User: What surface does this minibinder cover on its target, a GXWXG domain-containing protein from Aspergillus?

Target: MATRLEDNLLKLVSEGQHVDADEVTALYDRLPPVSVQELLGDWQGLAIQTGHKDIETLDSIGWVGKTFHSPNEVDPVIVLSPDGKRVANGEWGAARIYEVRFRGIISAAMVYDQLPIIDHFRRLEDNVLIGVMDKKGACGDFGMAFILRRI

Starting binder: MDYEIIFKNRNGQEIQVRVPDEEEPKRFLRYLAKNFGDDIEGYEVKSKDGKEYAEVLERFKFDLEERA

Predicted starting complex, target first:
């Protein structure tokens, strides 16, 4: 019945089921880093349902993923247009990629150009990443975690 | 030449960022001052050869204080 979270997380996320935040944190800390080159491309995103308050914020703007064109050219908020096309939403601005040590491991991270937010990535499996939104004022808060799946 | 900016957020988590030499660490430090402000409890800047370290720190302290 109970399985290891690393084996079950994608299923839980796709079904919108609750996932314990402490278990996500423990998993994240065990995962390998992501290179800048690995991060490039188009990604579909889904929040990990830990109950984090920022999940509702992303839902309200219709966030469906991110596109990393190059280290200095990133569209962090992709939404669907009324006709179903992926388009960049500029309300949160753009971003860039840096190599960042976070929680002991150097990995690719996305730094917003104009917001106090850094997204830190680890690899769950080939073409699937876990990201964590590191945000100002989140004392004691791991941050909103999400999945990126390469398109 | 790459630079490394090391700081701690209010959660006590150490963050270390590599900044490419073409992007000068001053721009990243201004980003931190503007967007994180009081949530940064400390920082240091390193370069590979060490020669620019002291100069970068002096420029950073000046720029950061103008933003505060």
């Amino acid at each position: 019945m109970a399985t290891r979270l690393e084996d079950n997380l994608l299923k839980l996320v796709s079904e919108g089921q609750h996932v314990d935040a402490d278990e996500v944190t423990a998993l994240y800390d065990r995962l390998p880093p992501v290179s800048v080159q690995e991060l490039l491309g188009d990604w579909q995103g889904l929040a990990i349902q830990t109950g984090h308050k920022d999940i509702e914020t992303l839902d309200s703007i219709g966030w469906v993923g991110k596109t990393f064109h190059s280290p200095n050219e990133v569209d962090p908020v992709i939404v669907l247009s009324p006709d179903g096309k992926r388009v960049a939403n500029g309300e949160w601005g753009a971003a860039r990629i840096y190599e960042v040590r976070f929680r002991g491991i150097i990995s690719a991270a996305m730094v917003y150009d104009q917001l106090p937010i850094i997204d830190h990535f680890r690899r769950l499996e080939d073409n699937v990443l876990i990201g964590v939104m590191d945000k100002k004022g989140a004392c004691g808060d791991f941050g909103m975690a999400f999945i990126l799946r390469r398109i | 030449m790459d630079y490394e900016i090391i700081f701690k957020n209010r959660n006590g988590q150490e963050i270390q960022v590599r900044v490419p030499d073409e992007e000068e660490p001053k721009r990243f430090l201004r980003y931190l001052a503007k967007n994180f402000g009081d949530d940064i409890e400390g920082y240091e800047v390193k370069s590979k050869d060490g020669k620019e370290y002291a100069e970068v720190l002096e420029r950073f302290k000046f720029d950061l204080e103008e933003r505060a």

Reply: It covers several strands and neighbouring loops that mix hydrophobic and charged side chains. The binder's second strand pairs with a target strand at Glu99 and Arg101, while its helix lies across the target's Tyr98, Val111 and the loop around Pro116. All structures and binding changes here are computed, not measured.

User: What does Val17Ile do to the binder?

Reply: Predicted binding is reduced. Val17, on the pairing strand, rests against the target's Tyr98 and Val100. Isoleucine's extra carbon may fit less well there, but the mutant has no reliable placement to inspect.

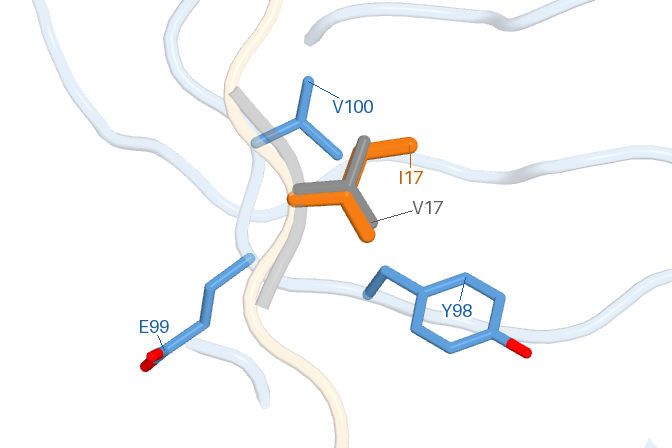
Val17Ile near target Tyr98 and Val100, with the old side chain gray, the new one orange and target residues blue. Dashes in these pictures mark polar contacts in a single prediction; only those that persist from model to model count as bonds in the text.

User: And Asn11His + Gln16Asn + Tyr31Leu?

Reply: This mutant ranks worse. Originally, Asn11 in a loop and Tyr31 on the helix hydrogen-bond to target backbone, and Gln16 on the strand bonds to the target's Arg101. The new arrangement is uncertain, and any of the substitutions could be responsible.

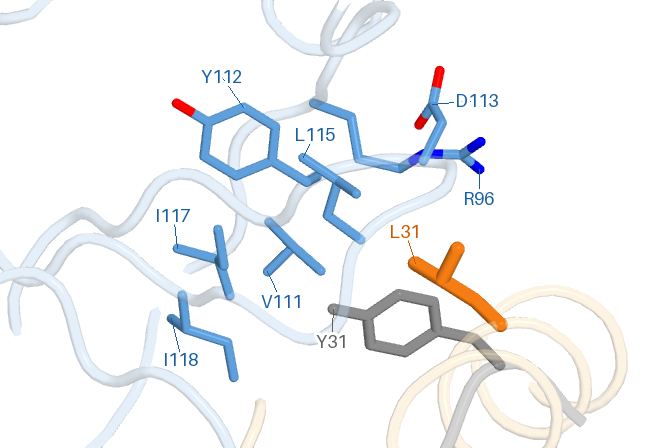
Tyr31Leu near target Val111, Asp113 and Leu115.

User: What about Gln16Asn + Arg18Gln + Pro20Leu?

Reply: Predicted affinity is lower, with no dependable bound structure. Neutral glutamine cannot reproduce Arg18's salt bridge to the target's Glu99, a plausible cost. However, the mutant also shortens side chain 16 and replaces the loop proline lying against the target's Tyr98.

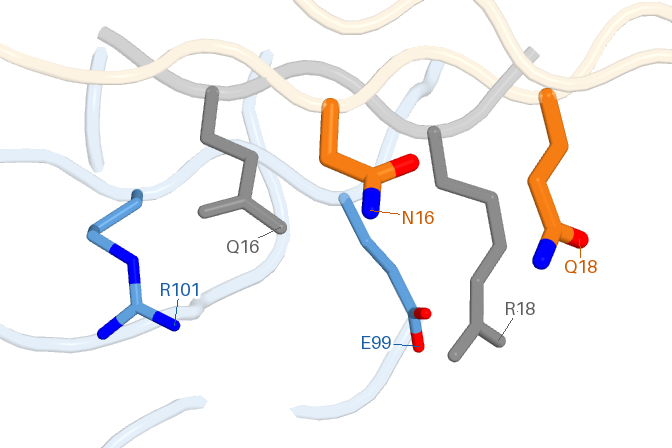
Arg18Gln and Gln16Asn near target Glu99 and Arg101.

User: How does Ile15Ser + Tyr31Val fare?

Reply: It is less likely to bind, by the model. Ile15, on the strand, contacts the target's Phe102, and Tyr31 covers the target's Val111 and Asp113. Smaller side chains may leave gaps, though no trustworthy pose shows this.

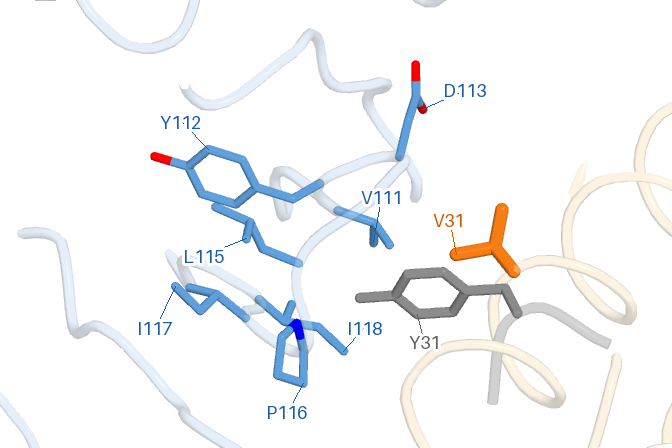
Tyr31Val near target Val111, Asp113 and Leu115.

User: What happens with Gln16Arg + Asp39Ile?

Reply: The predicted effect is negative, and the docking is unresolved. Arg16 would bring positive charge toward the target's Arg101, while Ile39 removes a loop acid beside the target's Lys136. Either could be a poor match for these basic residues.

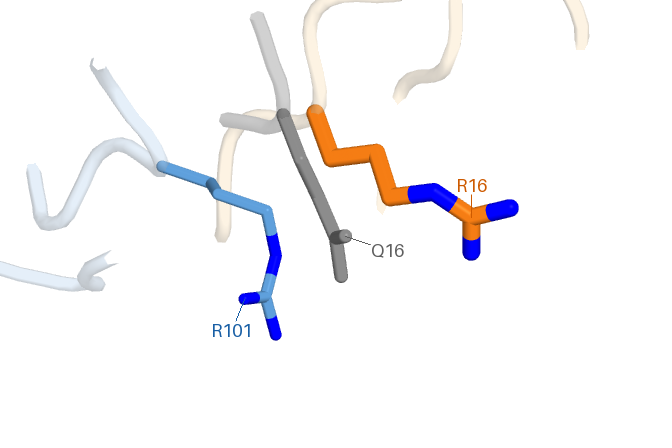
Gln16Arg near target Arg101.

User: And Ile15Thr?

Reply: Predicted binding is essentially unchanged. Threonine leaves the target's Phe102 and only grazes its Val100 and Arg101, and binder Asn11 loses its bond to target Gly140. Isoleucine's contact therefore seems dispensable. The starting design remains the running best.

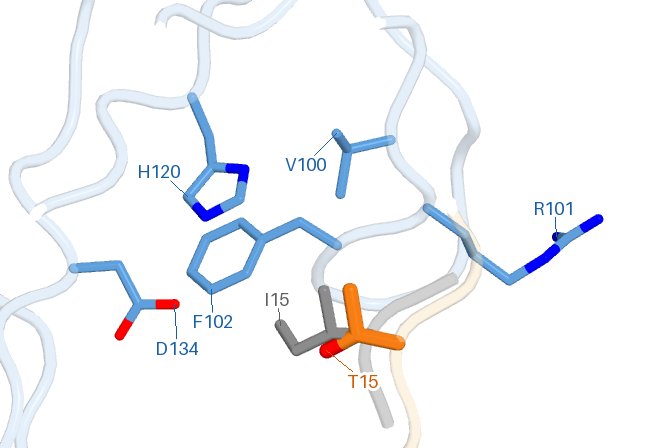
Ile15Thr near target Val100, Arg101 and Phe102.

User: What of Asn9Thr + Pro20Leu + Glu23Tyr?

Reply: The mutant ranks worse and cannot be placed with confidence. Asn9, on the first strand, only brushes the target's Asp134. Pro20 and Glu23 both meet the target's Tyr98, and Glu23 forms a salt bridge with its Arg96, so disturbing their loop may be the larger cost.

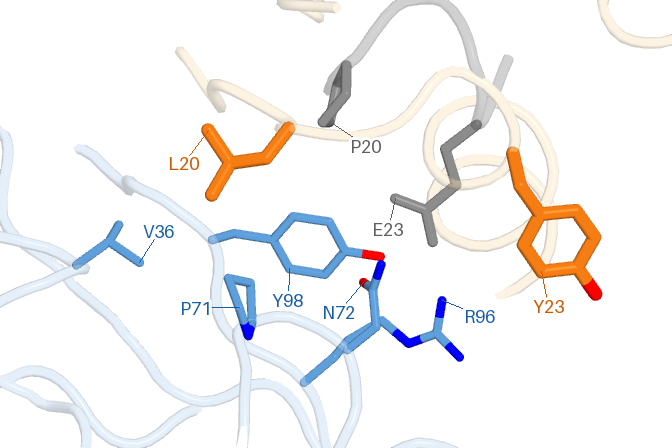
Glu23Tyr and Pro20Leu near target Arg96 and Tyr98.

User: How about Asn11Tyr + Glu23Pro?

Reply: Predicted affinity falls. Asn11's small amide bonds to the target backbone at Ala138 and Gly140, where a ring might not fit, and proline cannot supply Glu23's charge. Both explanations are tentative without a reliable structure.

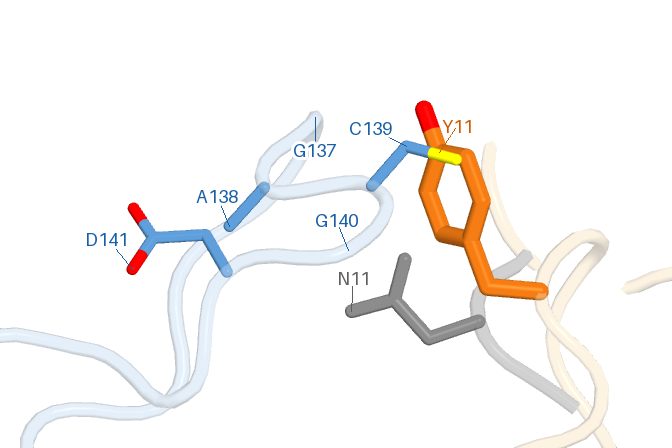
Asn11Tyr, laid onto the earlier design's pose, near target Ala138, Cys139 and Gly140.

User: What does Phe36Asp do?

Reply: It reduces predicted binding. Phe36, on the helix, nestles against the target's Pro116, Ile118 and Lys136. The mutant's position is unclear, but a short, charged side chain probably suits this largely nonpolar patch poorly.

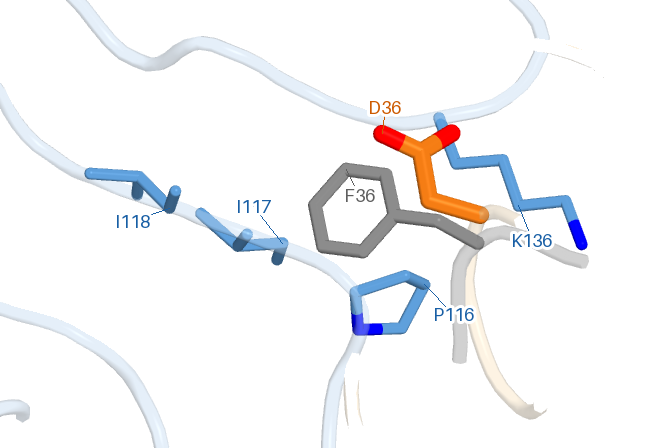
Phe36Asp near target Pro116, Ile118 and Lys136.

User: And Phe36Tyr?

Reply: Predicted binding is improved, making this the running best. Tyrosine gives up the target's Ile118 and Lys136 but stays against its Pro116 and hydrogen-bonds to that residue's backbone. Binder Asn35 also gains contact with target Gln114. Keeping the ring while adding a hydroxyl probably explains the benefit.

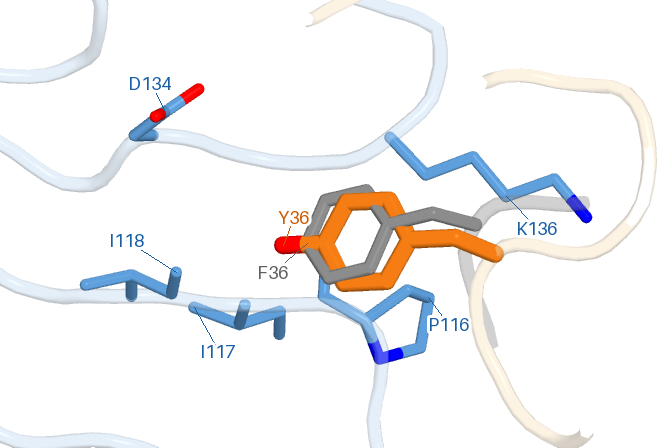
Phe36Tyr near target Pro116, Ile118 and Lys136.

User: On that background, what about Ile15Met + Val17Ile?

Reply: It ranks worse. Met15 moves from the target's Phe102 to its Val100 and Ile118, while Ile17 keeps valine's partners. Binder Asp38 gains a salt bridge to target Lys136, and Asn11 loses its bond to target Gly140. These contacts do not clearly explain the drop, though Val17Ile also ranks worse alone.

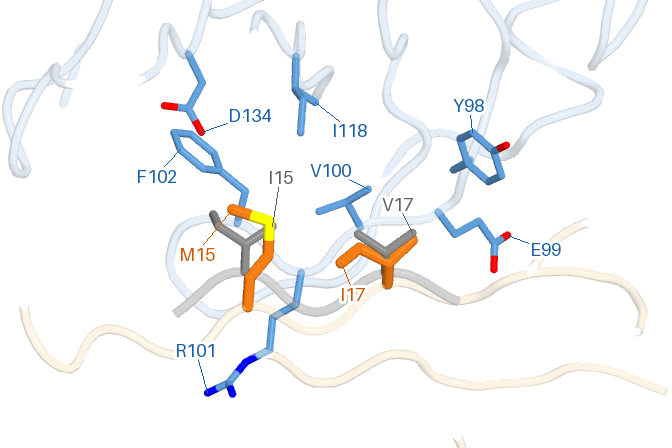
Ile15Met and Val17Ile near target Tyr98, Val100, Phe102 and Ile118.

User: What is the effect of Asn35Lys?

Reply: Predicted affinity is much lower. Asn35, on the helix, lies against the target's Gln114, Leu115 and Pro116. A long, charged side chain may be hard to accommodate on this uncharged stretch, although the model finds no convincing complex.

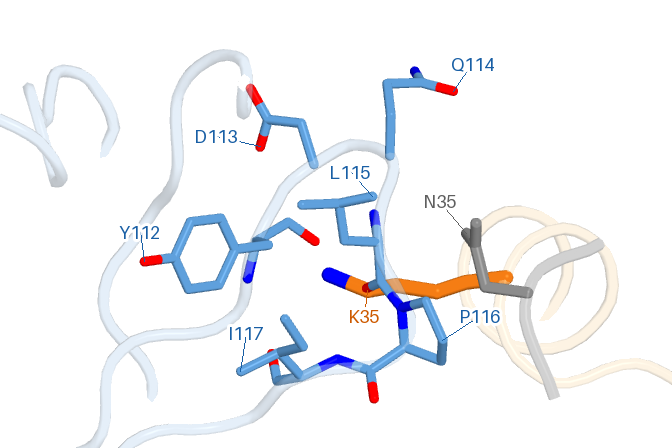
Asn35Lys, laid onto the earlier design's pose, near target Gln114, Leu115 and Pro116.

User: And Arg10His + Gln16Glu + Asn35Leu?

Reply: Predicted binding is greatly improved, and this becomes the running best. In the loop, Arg10 has no lasting contact, whereas His10 rests against the target's Lys135 and Lys136. Glu16 preserves the backbone pairing with the target's Arg101 and turns the side-chain hydrogen bond into a salt bridge. Leu35 keeps asparagine's partners but offers them a nonpolar surface. Binder Tyr31 loses contact with target Asp113. Each substitution could help, but none is tested alone.

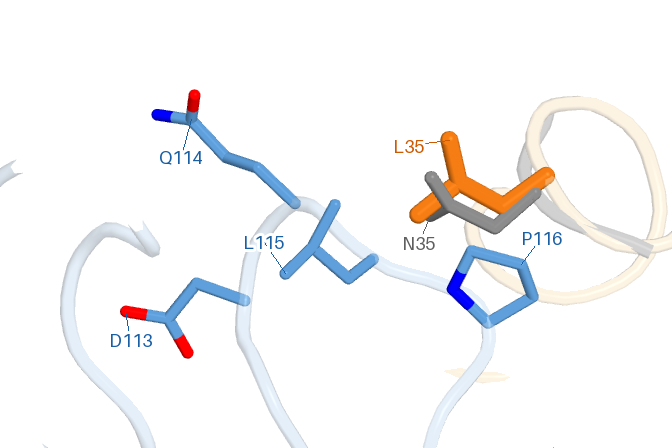
Asn35Leu near target Gln114, Leu115 and Pro116.

User: From there, what does Phe28Val do?

Reply: It ranks about the same, so it is not kept. The smaller helix residue retains the target's Tyr98 but no longer reaches its Val111. Binder Pro20 gains contact with Tyr98, Glu24 loses a hydrogen bond to it, and Arg27 moves away from target Arg96. The ring appears unnecessary.

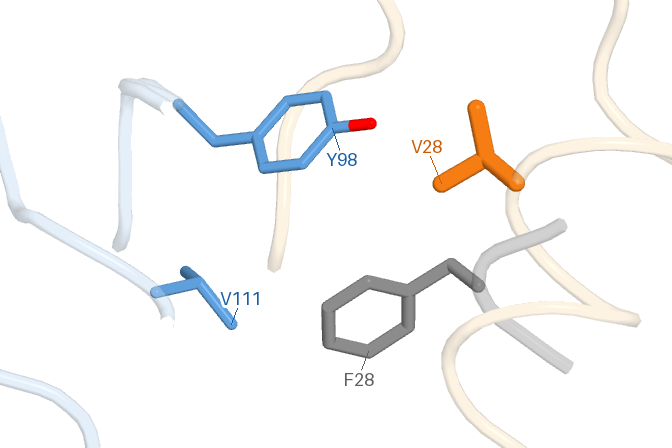
Phe28Val near target Tyr98 and Val111.

User: What about Tyr31Gln?

Reply: The predicted effect is negative. Tyr31 lies against the target's Val111 and Leu115 and bonds to its backbone at Leu115 and Ile117. Glutamine replaces all this with a bond to the backbone of target Tyr112, suggesting that hydrogen bonding cannot make up for the ring's bulk.

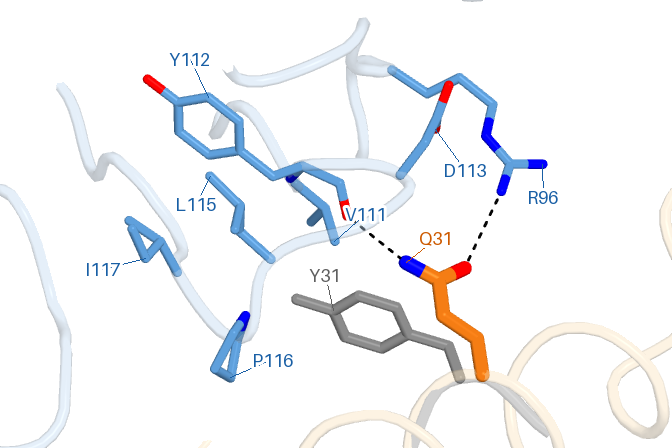
Tyr31Gln near target Val111, Tyr112, Leu115 and Ile117.

User: And Arg27Asp + Phe28Val?

Reply: This mutant ranks better and becomes the running best. Arg27, on the helix, sits close to the target's similarly charged Arg96, whereas Asp27 makes no persistent contact. Val28 again keeps only the target's Tyr98, whose hydrogen bond passes from binder Glu24 to Glu23. Since Phe28Val alone is neutral, Arg27Asp appears to supply the gain on this background. Phe28Val alone also separates the arginines, so the benefit may come from a more favorable charge at longer range.

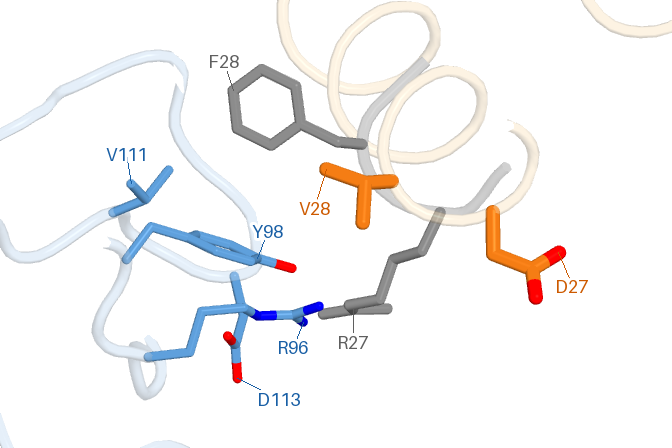
Phe28Val and Arg27Asp near target Arg96, Tyr98 and Val111.

User: Which design is best overall?

Reply: The one carrying Arg10His + Gln16Glu + Arg27Asp + Phe28Val + Asn35Leu + Phe36Tyr. It ranks far better than the start, and its interface is confidently predicted.

Final binder: MDYEIIFKNHNGQEIEVRVPDEEEPKDVLRYLAKLYGDDIEGYEVKSKDGKEYAEVLERFKFDLEERA

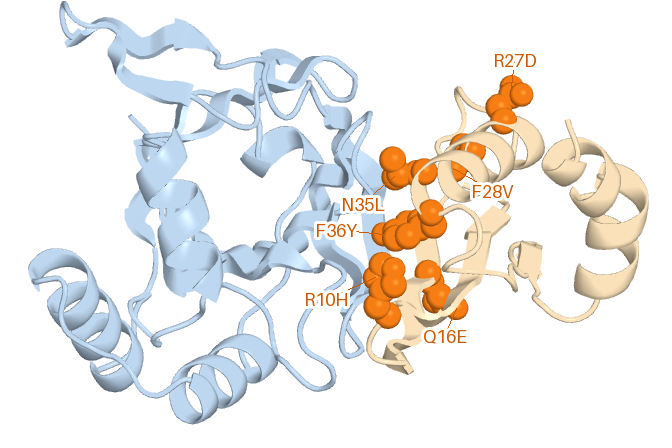
The final complex, with the target pale blue, the binder pale orange and side chains that differ from the start as orange spheres.

User: What does this target want from a binder?

Reply: The predictions favor a paired strand with complementary charges: binder Glu16 facing target Arg101, Arg18 facing target Glu99, and a compact Val17 between them. On the helix, they favor tyrosine at 31 over the target's Val111, with nonpolar Leu35 and aromatic Tyr36 against its Pro116. Tyr36's hydrogen bond is absent from the final model, so its role is less certain.

The binder's loops contribute Asn11 for bonding to target backbone, Pro20 and Glu23 at target Tyr98, and His10 and Asp39 at target Lys136. These, like positions 16 and 18, are changed only in combinations, so the evidence is weaker. Binder positions 15 and 28 tolerate smaller side chains.

The predictions disfavor isoleucine at 17, losing the ring at 31, lysine at 35, aspartate at 36 and, probably, positive charge facing the target's Arg96 or Arg101.